The target is a hemerythrin-like domain-containing protein.

Target sequence: MPQVLELIREDHDLIRALFDELESNPETRDVRCITLRRELPGHMHAEEVTLYAHLRDRVPEEIRRSLDEHNEVRATLARFERIPLRDGAWLPGLRELREDVEAHFTTEEQRVFALAEQHLSKDNLFGLTETFQREKEAAAQTAVM

Starting minibinder sequence: MGKFARYFLRLAKEGATPDDLVFYADTNLPYFLENGDEDGLTDEETIQELKDALEEIIEMMRR

Modelled complex:
């Protein structure tokens, strides 16, 4: 599996672990929500400006669907972020978000990765690795003015 | 340093940005008000203490 796809899968597994921690450990929810608020949008952005941008002309309908899924996750995350940690709606909200994210990650890992390997050269995929890492780091370091 | 400031410093050490701290304080205001009430503060006093703590920690982060 090309290194950029392995990095994306690693991000998926880190985010899955965040959801596990958020569900099971009330003591760290404040910190882990801050991590999720940064990591999930940063991950989606990095995919959009690297993998999706290179696939868009090859498999435009699949990329449109993936972007729609990202936008649905963004909308669900925005609703979830506004729920106070001690509110009774918090855990149901987290589970709704987790369902959206897991469905998207599964589809991406099963379909989009295969399309990337089918349609992108090894050189293209190799070149995406550094850019993906850089865009993730930039998103994580973004400061509000 | 007061207890709200110590709490925000912990979040900052775990990677929270100034925007994250403001967002978190706003979203979880009922928790901070409950905490202040337990210490005998009015809501107005608790809000002022929260604002002072945010200002203190955000200034430290920008140095």

Every structure and binding outcome here is a computed prediction, and nothing has been measured.

Relative to the starting design, our first baseline, Y31->D is predicted to make a better binder. On the binder's second helix, both tyrosine and aspartate rest against target R86. A negative charge may suit that arginine, but no salt bridge appears, so the contacts leave the gain unexplained. D31 is carried forward.

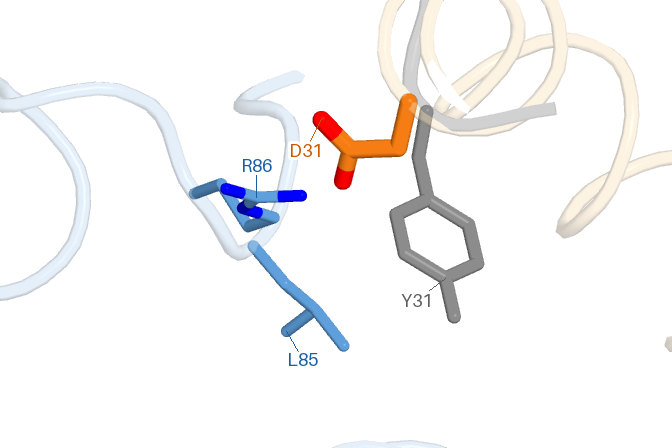
Y31->D beside target L85 and R86, with the old side chain gray, the new one orange and target residues blue. Here and below, any dashes link polar atoms that lie close in one sampled model; only those that persist from model to model count as bonds in the text.

Carrying Y24->R, the binder forms a modelled interaction far weaker than the baseline's. The tyrosine, on helix 2, lies against target D30 and L85. Arginine keeps touching D30 and hydrogen bonds to its backbone, but gives up L85. Despite new contacts with target P84 and R86 elsewhere, a charged group seems a poor substitute for nonpolar surface here. The edit is dropped.

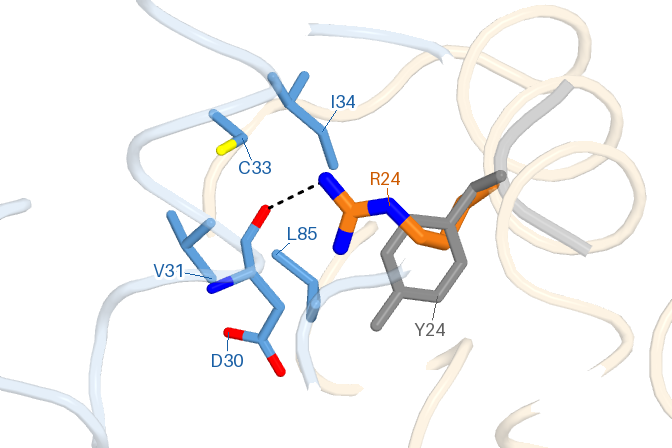
Y24->R among target D30, I34 and L85.

When Y24->I/N35->D is applied, predicted binding strengthens. Isoleucine trades target D30 and L85 for a hydrophobic partner, I34, while binder position 35, previously without a steady partner, forms a salt bridge from helix 2 to target R86. The pose shifts: binder D20 now meets target I34 as binder L11 and A16 withdraw from it, and binder E34 loses its bridge to R86. Neither edit can take the credit alone, and both join the baseline.

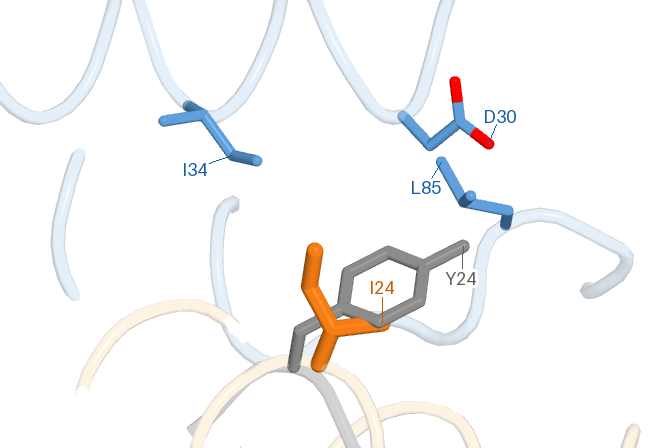
Y24->I near target D30, I34 and L85.

Following D31->Y, the complex shows about the same computed binding. Aspartate makes backbone-mediated hydrogen bonds with target R86, whereas the restored tyrosine spreads over target P84, R86 and D87 and hydrogen bonds to D87. These arrangements may be of similar worth, which suggests that aspartate's earlier advantage depends on its surroundings. D31 stays.

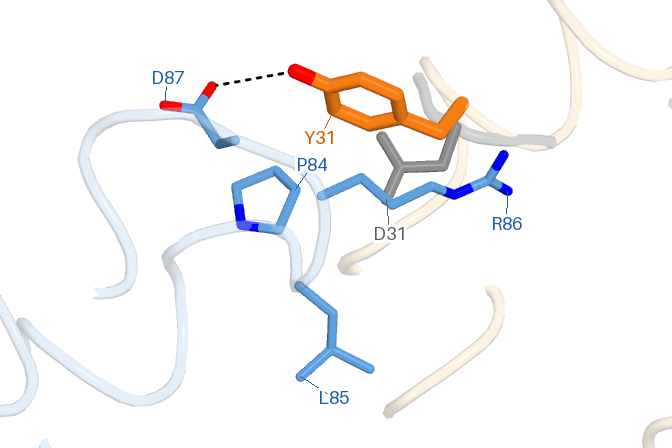
D31->Y alongside target P84, R86 and D87.

For L11->R, the prediction is much weaker binding than the baseline's. Leucine, on helix 1, sits against target D30. Arginine might seem a natural partner for that aspartate, but this candidate cannot be placed reliably on the target, so there are no new contacts to interpret. L11 is retained.

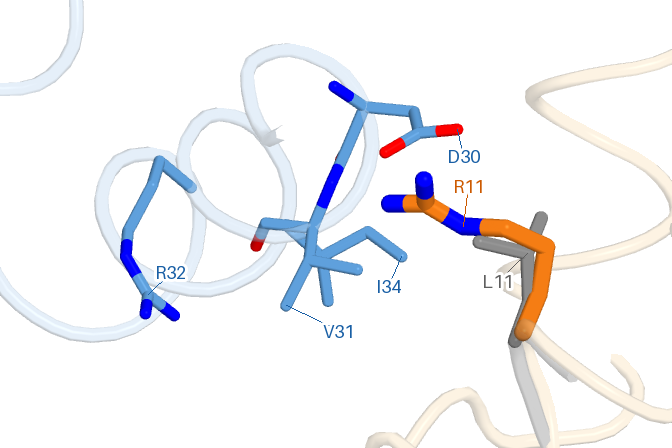
L11->R laid onto the baseline's pose, near target D30, V31, R32 and I34.

One would expect the N28->Y candidate to bind more weakly than the baseline. The asparagine on helix 2 touches target L85 and hydrogen bonds to its backbone. Tyrosine lies against target P84 and L85 without that bond, and its added packing may be too little to repay the loss. The baseline keeps N28.

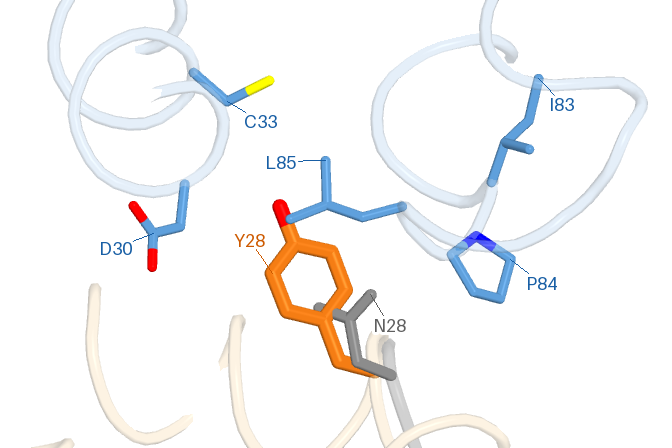
N28->Y near target C33, P84 and L85.

Relative to the baseline, F23->I/D31->T is predicted to make a far poorer binder. On helix 2, phenylalanine covers target R37 and E81, while the smaller isoleucine only grazes R37. Threonine still touches target R86 but lacks the hydrogen bonds of binder D31. Either loss could matter, and neither edit is kept.

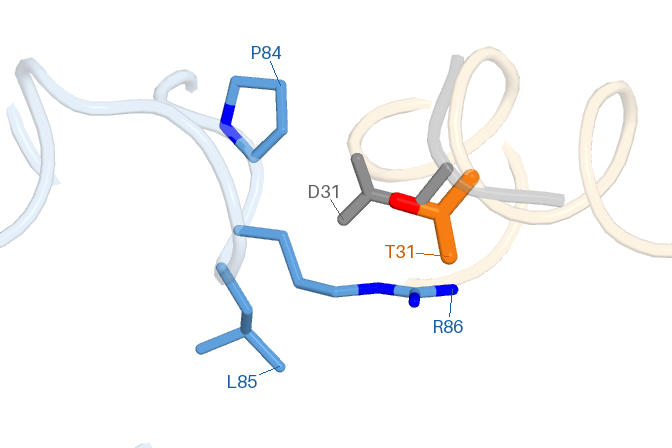
D31->T beside target P84, L85 and R86.

Carrying E34->Q, the binder roughly matches the baseline in modelled binding. This helix 2 glutamate now only brushes target R86, and glutamine has no steady partner, so there is probably little to lose. Binder D31 gains a salt bridge to R86 without evident benefit. E34 remains.

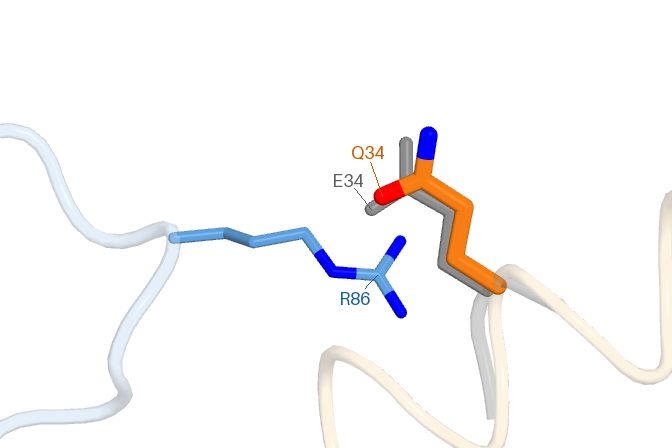
E34->Q near target R86.

When F23->W is applied, the hold on the target is expected to strengthen. Tryptophan keeps phenylalanine's contacts with target R37 and E81, reaches target I34 and hydrogen bonds to the E81 backbone. Its larger ring system and NH donor plausibly explain the gain, perhaps helped by new salt bridges from binder D19 and D31 to target R37 and R86, respectively. W23 enters the baseline.

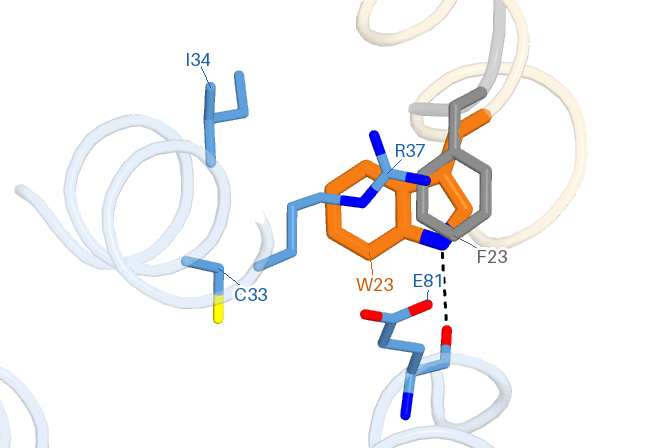
F23->W among target I34, R37 and E81.

Following N28->W, predicted binding is essentially unchanged. Asparagine's hydrogen bond to target L85 disappears, but tryptophan spans target D30, C33, P84 and L85, and binder D31 picks up a bond to the L85 backbone. Together these may offer the compensation that tyrosine lacks here. With no clear gain, N28 stays.

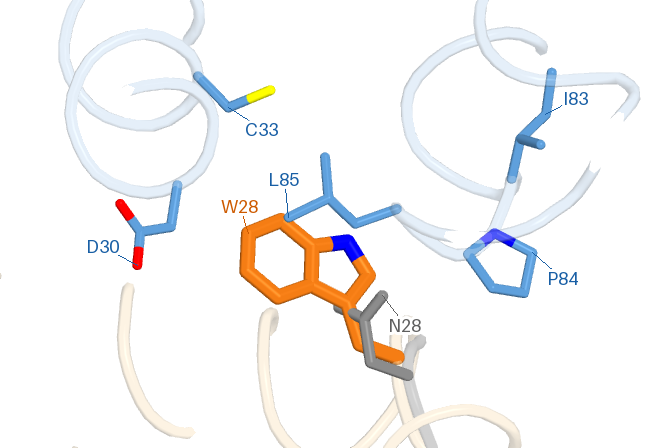
N28->W among target D30, C33, P84 and L85.

For A16->F, the computed result is a large loss of binding. Alanine, in the loop between the first two helices, scarcely reaches target I34. Phenylalanine presses on target V31 and I34, but binder L11, E14 and D19 lose their respective contacts with target D30, V31 and R37. The bulky ring probably displaces its neighbours, and it is not adopted.

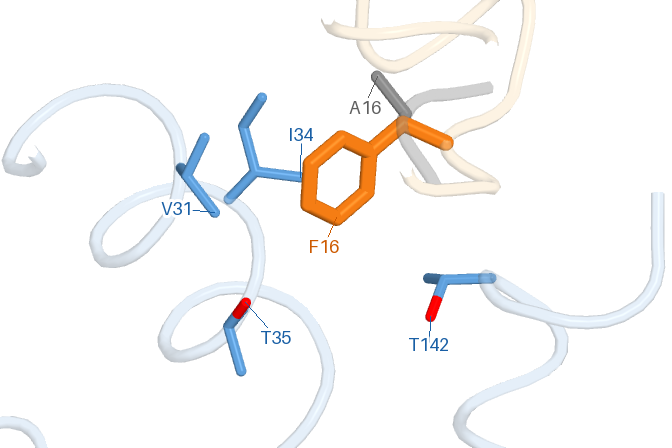
A16->F near target V31, I34 and T35.

One would expect the L11->Q/G15->S candidate to bind far more weakly than the baseline. Glutamine replaces leucine's packing against target D30 with a hydrogen bond, while loop position 15 only skims target R38 before and after. Salt bridges from binder R10 to target D30 and from binder D19 to target R37 vanish. Taken with L11->R, this suggests that position 11 prefers a nonpolar side chain, although serine may also strain the loop. Both edits are dropped.

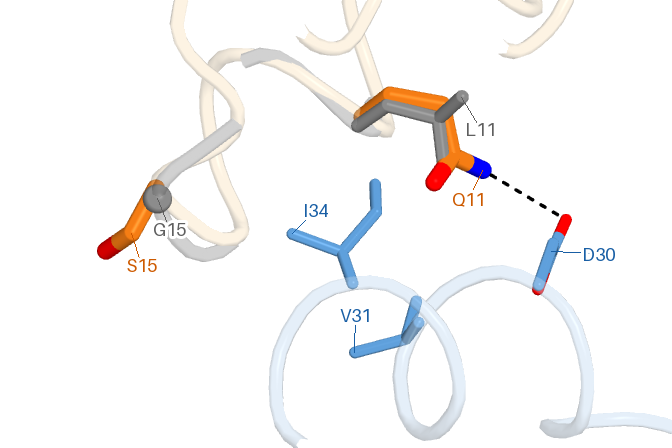
L11->Q/G15->S near target D30, V31 and I34.

Relative to the baseline, Y7->K/P18->M is predicted to give a roughly equivalent binder. On helix 1, tyrosine's hydrogen bond and packing with target D30 give way to a lysine salt bridge, possibly a fair exchange. At the start of helix 2, proline hardly reaches target V144 and methionine finds no lasting contact. The baseline stands.

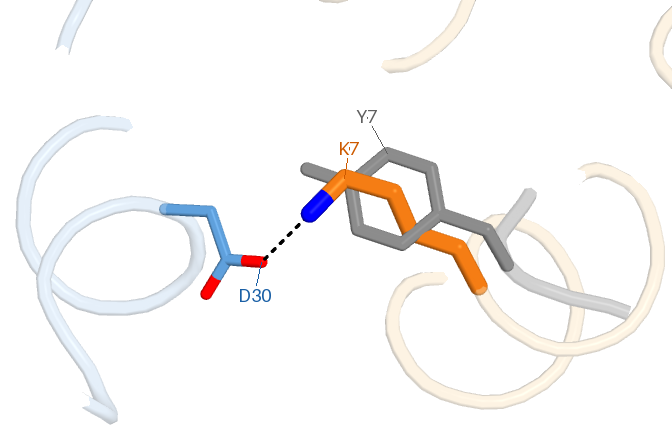
Y7->K beside target D30.

Carrying D37->R, the binder forms a modelled interaction about as strong as the baseline's. Neither side chain at this helix 2 position steadily engages the target, which probably explains why reversing the charge is tolerated, even though binder D19 loses its bridge to target R37. D37 is kept.

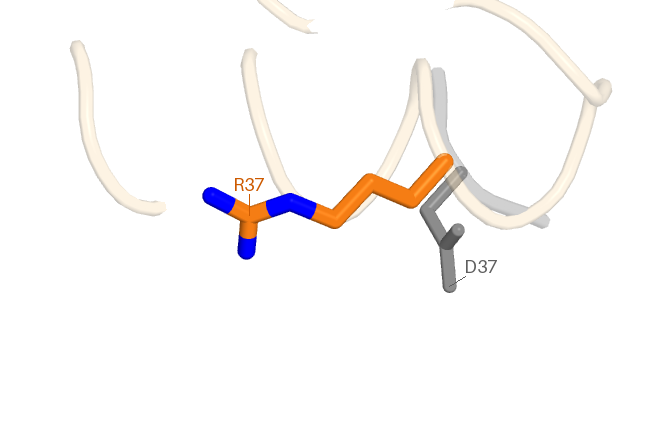
D37->R, with no target residue close enough to draw.

When E14->R is applied, predicted binding holds about level. Both side chains reach from helix 1 to target V31. Arginine brings a like charge near target R32, and binder R10 loses its bridge to target D30, yet neither change carries an evident cost. The edit is not carried forward.

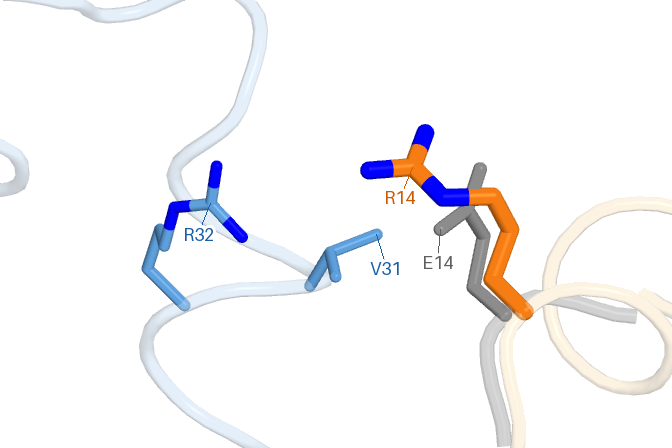
E14->R beside target V31 and R32.

Following E14->K, the complex shows much the same computed binding. Lysine, like glutamate, leans on target V31, suggesting that this position uses the side chain's hydrocarbon stem more than its charge. E14 stays.

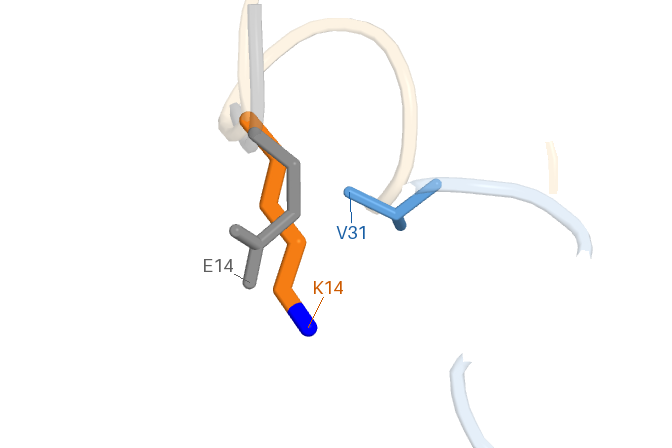
E14->K beside target V31.

For D20->Q, the prediction is sharply weakened binding. On helix 2, aspartate touches target I34 and forms salt bridges with both target R37 and R38. Neutral glutamine keeps I34 and hydrogen bonds to its backbone, but loses both bridges, and binder D19 also lets go of R37. The missing negative charge is the likely cause, and D20 is retained.

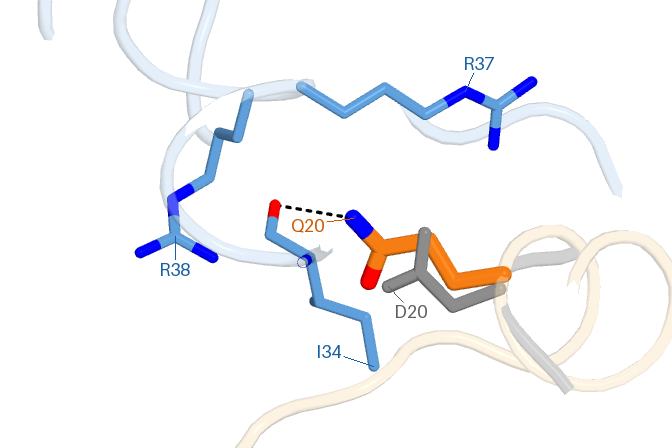
D20->Q among target I34, R37 and R38.

The best design overall carries F23->W/Y24->I/Y31->D/N35->D and is predicted to bind far better than the start, with a confidently modelled interface.

Final sequence: MGKFARYFLRLAKEGATPDDLVWIADTNLPDFLEDGDEDGLTDEETIQELKDALEEIIEMMRR

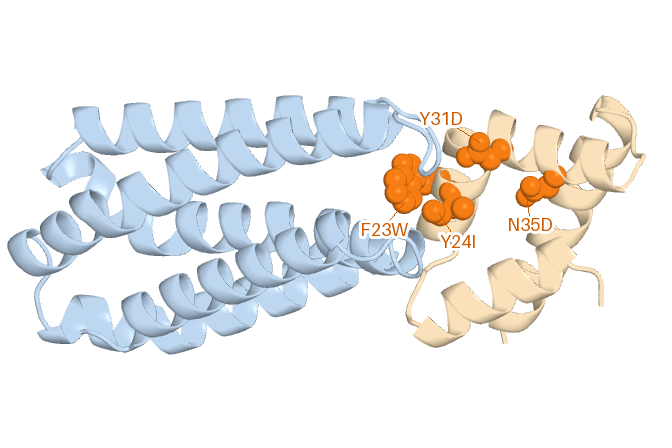
The final complex, with the target pale blue, the binder pale orange and side chains that differ from the start as orange spheres.

Against this target, the predictions favor a second helix that offers acids to arginines and nonpolar surface to target I34. Binder position 20 needs its negative charge for target R37 and R38, with binder D19 alongside. Binder D31 and D35 pair with target R86, although tyrosine can also serve at 31. Position 23 does best with tryptophan, which combines broad packing with a hydrogen bond to the target backbone. Position 24 favors a hydrophobic side chain, though isoleucine is tested only together with D35. Position 28 accepts either asparagine's hydrogen bond or tryptophan's wide contact, but fares worse with tyrosine.

On helix 1, the predictions favor surrounding target D30 with a hydrogen bond donor or positive charge at 7, the existing arginine at 10 and leucine at 11. Binder positions 14 and 37 tolerate either charge. Avoid arginine at 11 or 24, a bulky ring at 16 and a neutral replacement at 20, and be wary of a polar residue at 11 or a smaller one at 23.